Researcher: The target is a YbaB/EbfC family nucleoid-associated protein from Lutibacter sp.

Target sequence: MFGDLSNMMDKLKEAQQNIEATKQRLHTIIIDEQTNNGAVKVSVTANNEIKSITISEELTDKEEIEDYLVIALNKALSKANEIKETELSAAAKNGMPNIPGMNDFI

Starting minibinder sequence: SPVLERQLRILRQMIRVLEELARIPGVSEEDKRDLRRMIRRFRRIIEEMERREEAISESEFYIAILGFYMLVIKVELALRNQ

Modelled complex:
Amino acid sequence: MFGDLSNMMDKLKEAQQNIEATKQRLHTIIIDEQTNNGAVKVSVTANNEIKSITISEELTDKEEIEDYLVIALNKALSKANEIKETELSAAAKNGMPNIPGMNDFI
Amino acid sequence: SPVLERQLRILRQMIRVLEELARIPGVSEEDKRDLRRMIRRFRRIIEEMERREEAISESEFYIAILGFYMLVIKVELALRNQ
């Protein structure tokens, strides 16, 4: 009887550790995007950190640069968010033990 | 939004459980502080959800539920060891 709660706590601690490990892994996942045939390139992490922006020397029009940057960054960050949500949701759901009363929260 | 309404209902229910637990005789002062801190955290989440009229992400929701169960079980284990 008391072992049931202790076993549940152990499973919950494991799930929390898996979530934290997943968060650390997201820093290592790189999303590269480009626009304007490669003249504008960006790299972000799946944890939404912008790592780099590269603009071709041949691209000098300020408004064109700004427009392509917005497109490239939004595209990269959208993919990063999809990866983050997929990874964290899986870690949270698959690591969740069978807890009495859990169906009340679904 | 049905997702928003469901999440708000569950978060409010979790707060009620934490409040009931905090009133149990024999709960340590450390555990009462932990319970109140989680209540405040969930209230801030609800306030932001209501202000933005926007559900939190699925991962954030399940992580909140995980933390809730970990604290409830921790407190219940401590009460049984008295």

Modeller: All structures and outcomes discussed here are computed predictions, not experimental measurements.

Researcher: Is the binder's Ile63Ala variant a stronger binder?

Modeller: No, it is predicted to be weaker, so the starting design remains the reference, our best so far. Ile63, on binder helix 3, rests against target Ile19, whereas alanine makes no lasting contact. New contacts elsewhere apparently don't make up for the lost hydrophobic packing.

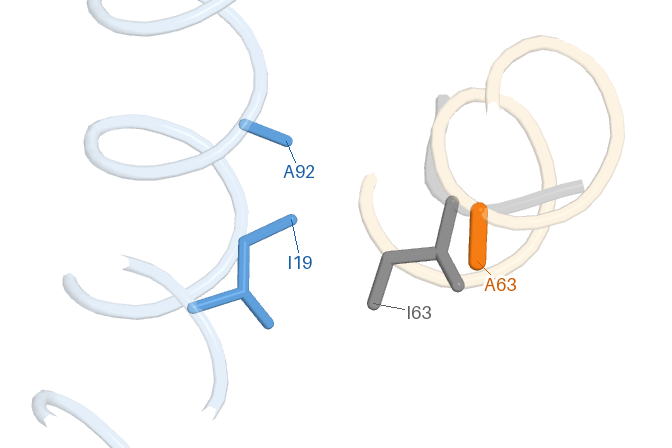
Ile63Ala near target Ile19 and Ala92, with the old side chain in gray, the new one in orange and target residues in blue. In every panel, a dashed line is a polar contact in that particular model; the text goes by what most predictions agree on, which may be fewer bonds.

Researcher: Should Ser57His + Glu58Lys + Tyr69Phe be avoided?

Modeller: No, it boosts predicted binding and becomes the reference. In a binder loop, His57 settles against target Glu85, which serine only grazed. On helix 3, Lys58 gives up a salt bridge to target Lys93 but removes a negative charge beside Glu85. Phe69 keeps target Ile99, Met102 and Phe105 and adds Leu12, a nonpolar setting that may suit a ring without a hydroxyl. Any of the three could contribute.

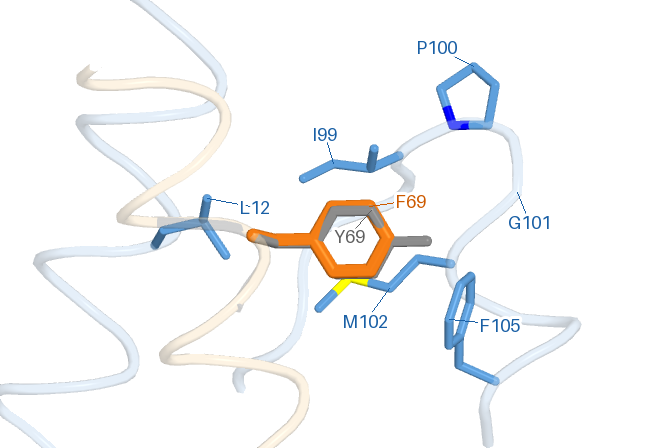
Tyr69Phe among target Leu12, Ile99, Met102 and Phe105.

Researcher: Is Lys58Met + Phe69Glu + Leu77Met + Arg80Lys likely to strengthen binding?

Modeller: No, it is predicted to weaken it greatly. Glu69 loses target Met102 and Phe105, and Met58 loses the backbone hydrogen bond to target Glu85. Binder positions 77 and 80 keep their partners. A charge in the hydrophobic patch is a plausible cause, though it isn't tested alone.

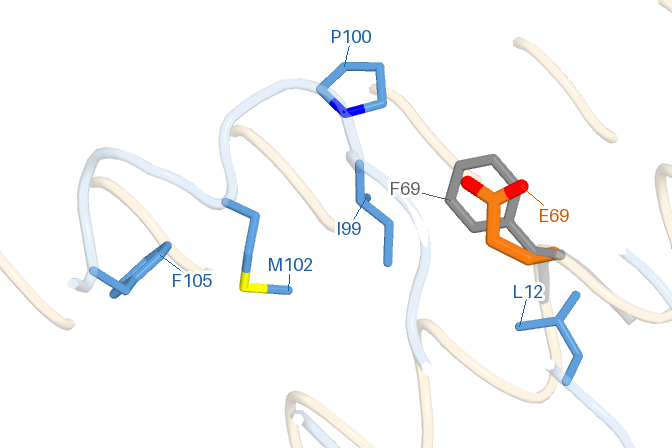
Phe69Glu with target Leu12, Ile99, Met102 and Phe105.

Researcher: After Tyr62Val + Ile65Met + Phe68Leu + Leu77Phe, does the binder attach better than before?

Modeller: No, it is expected to attach far less well, and no reliable pose emerges. In the reference, binder Tyr62 touches target Ser89, Ala92, Lys93 and Ile106, while Ile65 and Phe68 meet target Phe105 and Leu77 meets target Leu5. Reshaping so much of helix 3 may spoil the fit.

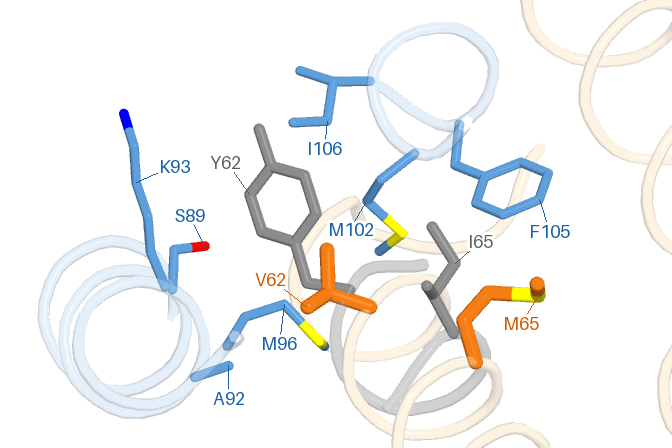
Tyr62Val and Ile65Met with target Ser89, Ala92, Lys93, Met102 and Phe105.

Researcher: Would the binder bind better or worse after Arg6Gln + Lys58Tyr + Phe68Glu?

Modeller: Far worse, by the prediction. On binder helix 1, Arg6 hydrogen-bonds to the backbone of target Asp104 and Ile106, and the shorter glutamine makes neither bond. Glu68 loses the ring's contact with target Phe105, while Tyr58 keeps the backbone bond to target Glu85. This suggests a loosened hold on the target's C-terminal end.

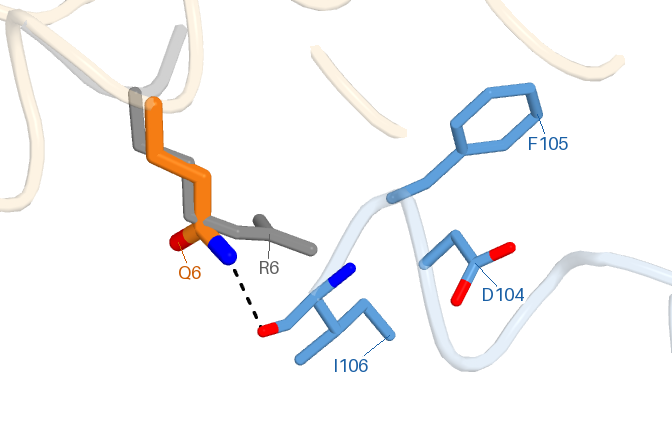
Arg6Gln beside target Asp104, Phe105 and Ile106.

Researcher: Is the Leu66Lys variant a stronger binder?

Modeller: No, it is modelled as much weaker, with no dependable placement. Leu66, midway along binder helix 3, sits among target Leu12, Ala15, Gln16 and Met96. Burying a charge in that largely nonpolar site is probably costly.

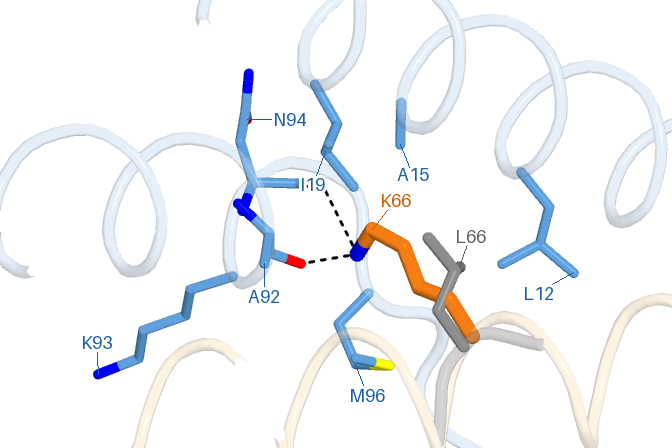
Leu66Lys with target Leu12, Ala15, Ile19, Ala92 and Met96.

Researcher: Should Met14Ala + Ser59Ala + Phe61Leu + Ile65Val be avoided?

Modeller: Yes, predicted binding drops sharply. The shortened binder residues 14 and 65 both lose target Phe105, although Leu61 now reaches it. Ala59 makes backbone hydrogen bonds but has no hydroxyl to offer target Glu85. These losses may add up.

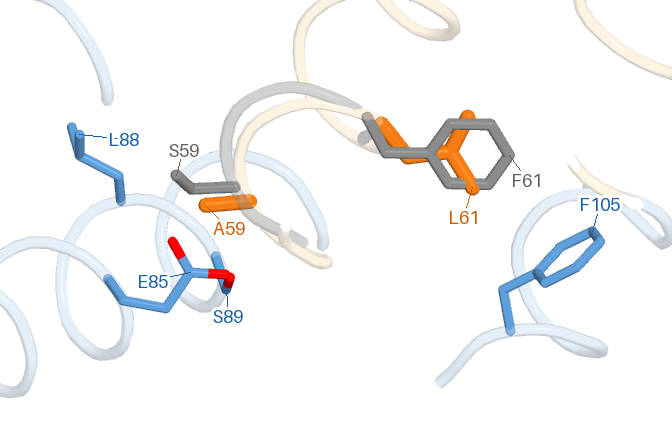
Ser59Ala and Phe61Leu with target Glu85, Leu88, Ser89 and Phe105.

Researcher: Is Phe68Arg likely to strengthen binding?

Modeller: No, a large weakening is predicted. Binder Phe68 lies against target Phe105, which arginine hardly reaches. The pose shifts, binder Met14 also loses Phe105, and binder Arg6 loses its bond to target Ile106. The ring seems to help keep several contacts in place.

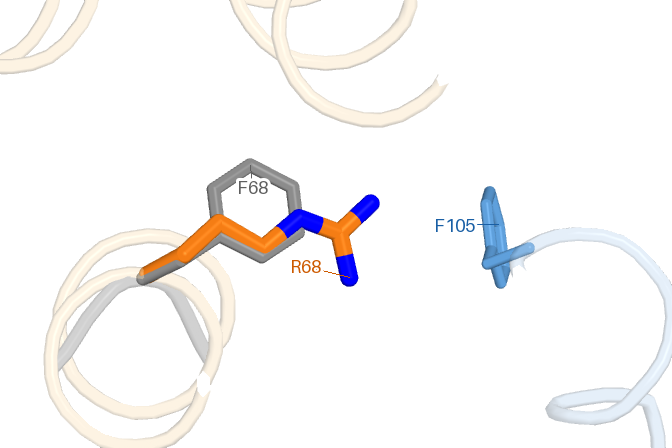
Phe68Arg beside target Phe105.

Researcher: Does the binder attach better after Arg6Lys + Phe69Trp + Glu76Tyr + Arg80Glu?

Modeller: No, it is predicted to attach less well. Lys6 keeps arginine's charge but not its hydrogen bonds to the target backbone, suggesting that the guanidinium group matters. Trp69 loses target Leu12, Glu80 loses target Leu5, and binder position 76 stays marginal. Their effects can't be separated.

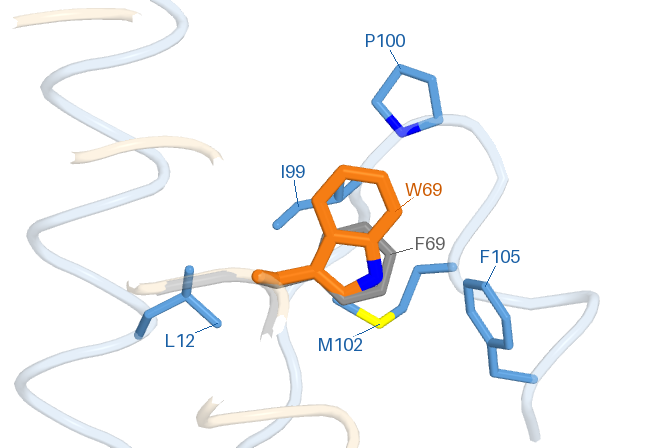
Phe69Trp with target Leu12, Ile99, Met102 and Phe105.

Researcher: Would binding be better or worse after Ile10His?

Modeller: Neither, it is expected to be similar, and the reference keeps Ile10. On binder helix 1, histidine still touches target Phe105 and gains a hydrogen bond to the backbone of target Asp104. Binder Arg6 loses its own bond there, so the two changes may cancel.

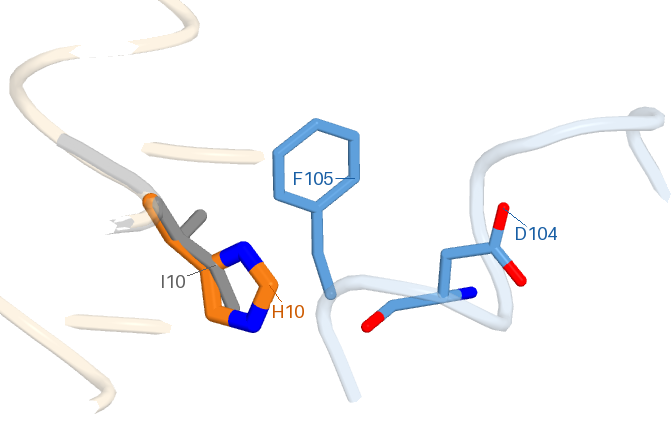
Ile10His beside target Asp104 and Phe105.

Researcher: Is the Leu66Asp + Lys74Tyr + Leu77Ala + Arg80Lys design a stronger binder?

Modeller: No, it is predicted to be far weaker, and its pose is uncertain. Aspartate replaces the leucine that touched target Leu12 and Met96, echoing the charge introduced by Leu66Lys. Ala77 also trims a side chain that met target Leu5, so the blame may be shared.

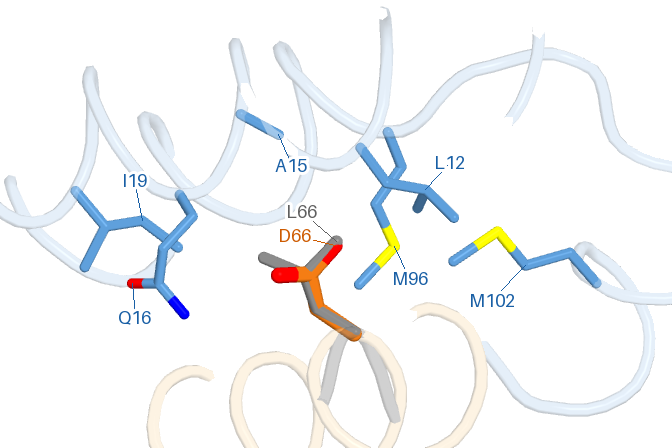
Leu66Asp laid onto the reference pose, with target Leu12, Ala15, Gln16 and Met96.

Researcher: Should Met70Tyr be avoided?

Modeller: No, it improves predicted binding and joins the reference. On binder helix 3, methionine touched target Leu12, Lys13 and Gln16. Tyrosine keeps the first two and trades Gln16 for Met9, which binder Lys74 now meets too. Binder Leu66 exchanges target Leu12 and Gln16 for Ala92 and Met102. The broad ring may cover this target helix better.

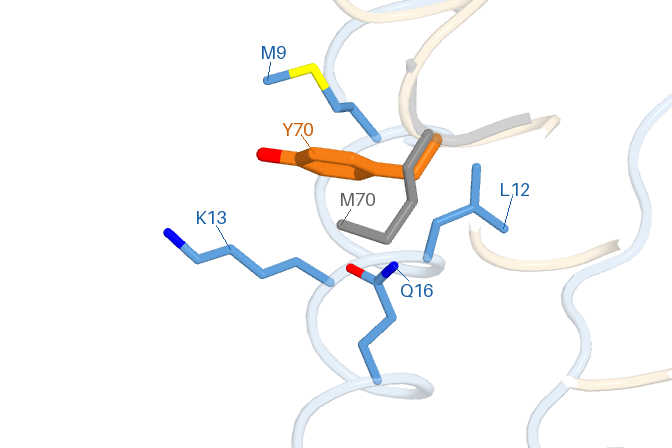
Met70Tyr with target Met9, Leu12, Lys13 and Gln16.

Researcher: Is Gln13Arg + Tyr62Asp + Ile73Val likely to strengthen binding?

Modeller: No, it is predicted to weaken it. Asp62 gives up tyrosine's wide contact with the target, and binder Arg6 loses both backbone hydrogen bonds. Binder Arg13 gains a bond to the backbone of target Phe105 and Val73 adds target Leu12, but in this combination the losses seem to dominate.

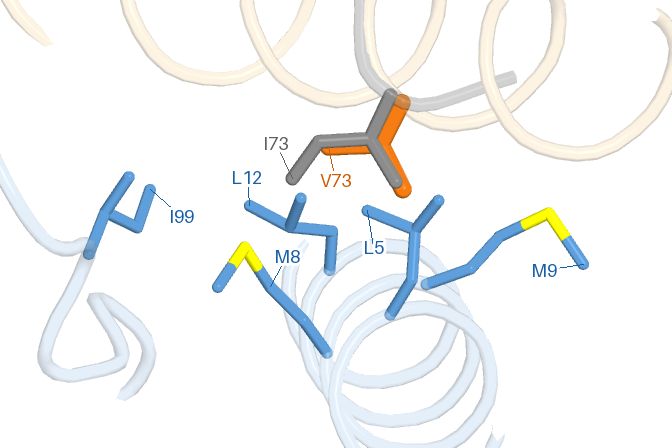
Ile73Val with target Leu5, Met8, Met9 and Leu12.

Researcher: After Arg6Ala + His57Lys + Ser59Thr + Tyr62Ile, does the binder attach better?

Modeller: No, modelled attachment is far poorer, with no trustworthy pose. The mutations remove the arginine that held the target's C-terminal backbone and alter three residues facing the target helix around Glu85 and Ser89. Disturbing both regions at once may be too much.

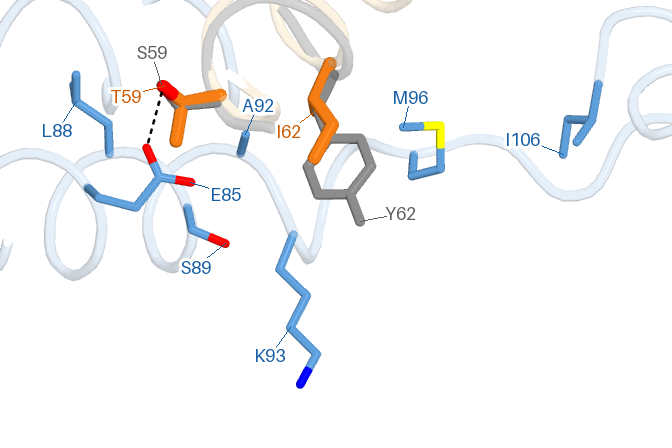
Tyr62Ile and Ser59Thr with target Glu85, Leu88, Ser89, Ala92 and Lys93.

Researcher: Would the binder bind better or worse after His57Ser?

Modeller: Worse, according to the prediction. Serine hydrogen-bonds to target Glu85, where histidine leaned against it. This lone reversal supports keeping His57 in the binder loop, and suggests that a ring's packing can be worth more than a hydrogen bond that competes with water.

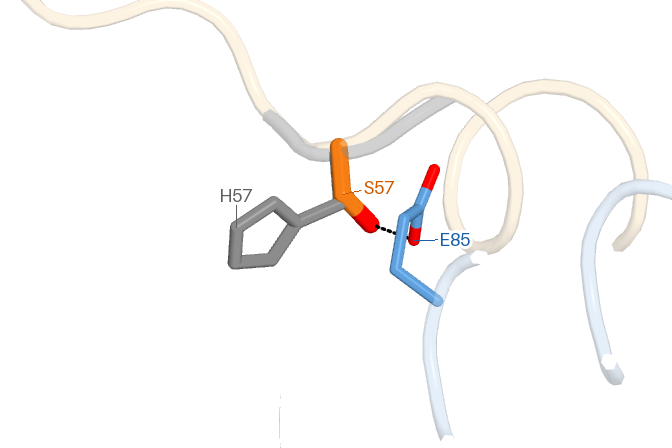
His57Ser beside target Glu85.

Researcher: Is the Leu66Tyr variant a stronger binder?

Modeller: No, it is computed to be weaker. Tyrosine reaches more of the target and hydrogen-bonds to the backbone of target Ala92 and Met96, so its own contacts don't explain the result. Burying the hydroxyl may be costly, or losses elsewhere may matter: binder Tyr62 loses target Lys93 and Met96, and binder Gln13 loses target Phe105.

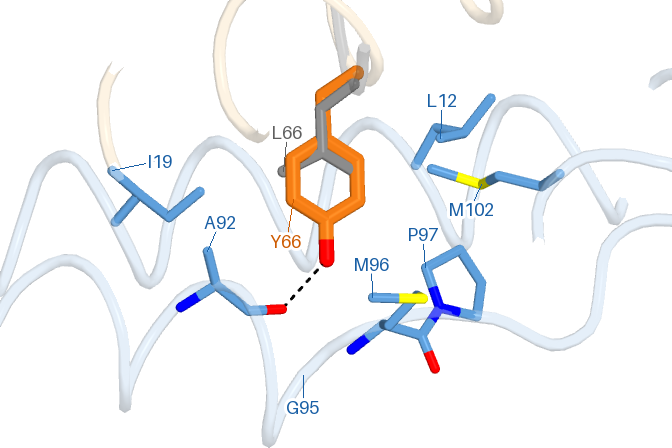
Leu66Tyr with target Leu12, Ile19, Ala92, Met96 and Pro97.

Researcher: Should Arg6Asn + Ser59Val + Leu66Ala + Glu76Gln be avoided?

Modeller: Yes, predicted binding falls steeply, and the binder can't be placed reliably. It gives up the arginine that bonded to the target backbone, the hydroxyl that bonded to target Glu85, and most of the leucine that touched target Ala15 and Met96. Each could play a part.

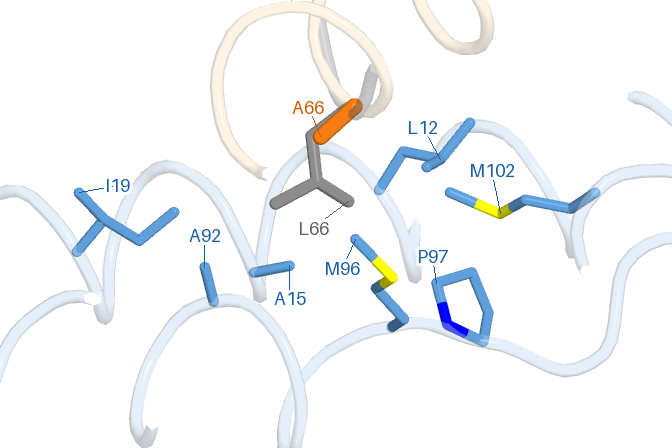
Leu66Ala laid onto the reference pose, with target Ala15, Ala92, Met96 and Met102.

Researcher: Is Tyr62Asp + Leu66Phe + Gly67Asp + Ile73Val likely to strengthen binding?

Modeller: Yes, it is predicted to, and this design becomes the reference. Phe66 spans target Leu12, Ala15, Gln16, Ile19 and Met96 with no hydroxyl to bury. Asp62 hydrogen-bonds to target Ser89 and touches Lys93, and binder Lys58 also bonds to Ser89. Val73 meets target Met8, Met9 and Leu12, while Asp67 has no stable partner. Tyr62Asp and Ile73Val appeared earlier in a design predicted to be weaker, so context matters. Phe66 is a plausible contributor, but it isn't isolated.

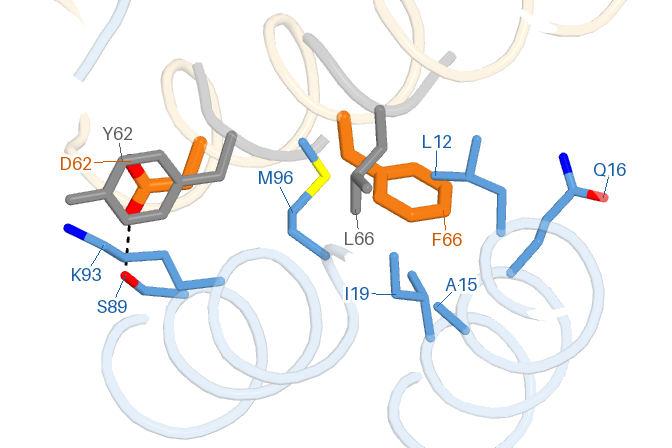
Leu66Phe and Tyr62Asp with target Leu12, Ala15, Gln16, Ile19, Ser89, Lys93 and Met96.

Researcher: Does the binder attach better after Ile65Met + Phe66Met + Phe69Leu + Tyr70Asn?

Modeller: No, it is expected to attach much less well, and no convincing pose appears. Binder Ile65 was only marginally in contact, but the other mutations strip three rings from helix 3. These covered target residues including Met9, Leu12, Met96 and Phe105, and smaller or more flexible side chains probably can't replace that surface.

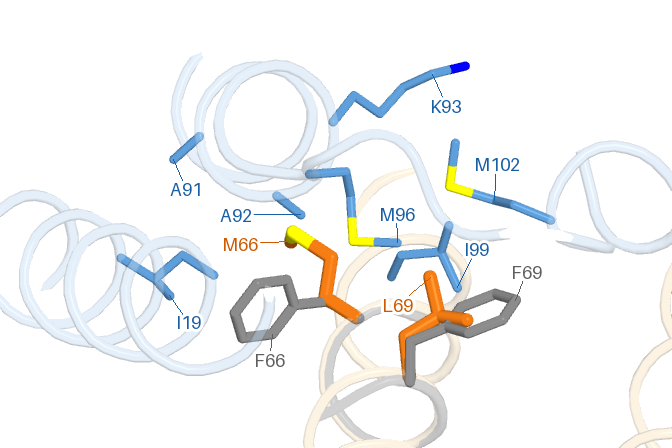
Phe69Leu and Phe66Met laid onto the reference pose, with target Ile19, Met96, Ile99 and Met102.

Researcher: Which design is best overall?

Modeller: The one carrying Ser57His + Glu58Lys + Tyr62Asp + Leu66Phe + Gly67Asp + Tyr69Phe + Met70Tyr + Ile73Val. It is predicted to bind far better than the start, with a confidently modelled interface.

Final sequence: SPVLERQLRILRQMIRVLEELARIPGVSEEDKRDLRRMIRRFRRIIEEMERREEAIHKSEFDIAIFDFFYLVVKVELALRNQ

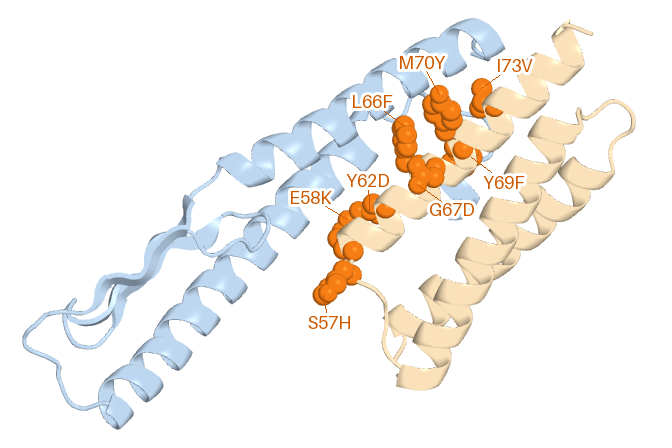
The whole final complex, with the target in pale blue, the binder in pale orange and side chains that differ from the start as orange spheres.

Researcher: What does this target want from a binder?

Modeller: The predictions favor an aromatic centre on binder helix 3. Phe66 faces target Leu12, Ile19 and Met96, Phe69 faces target Ile99, Met102 and Phe105, and Tyr70 lies along the target helix from Met9 to Gln16. Nonpolar binder residues at 73 and 77 extend that surface toward target Leu5.

They also favor surrounding target Phe105 with binder Phe68, Met14 and Ile10, though histidine is tolerated at 10, while binder Arg6 hydrogen-bonds to the nearby target backbone. Around target Glu85 and Ser89 the favored binder residues are polar: His57, Lys58, Ser59 and, in the final combination, Asp62.

The clearest things to avoid in the binder are charge at 66 or 68, tyrosine at 66 and serine at 57. Combined mutations also argue against charge at 69, replacing Arg6 or removing several rings together. Extra hydrogen bonds alone don't ensure better predicted binding.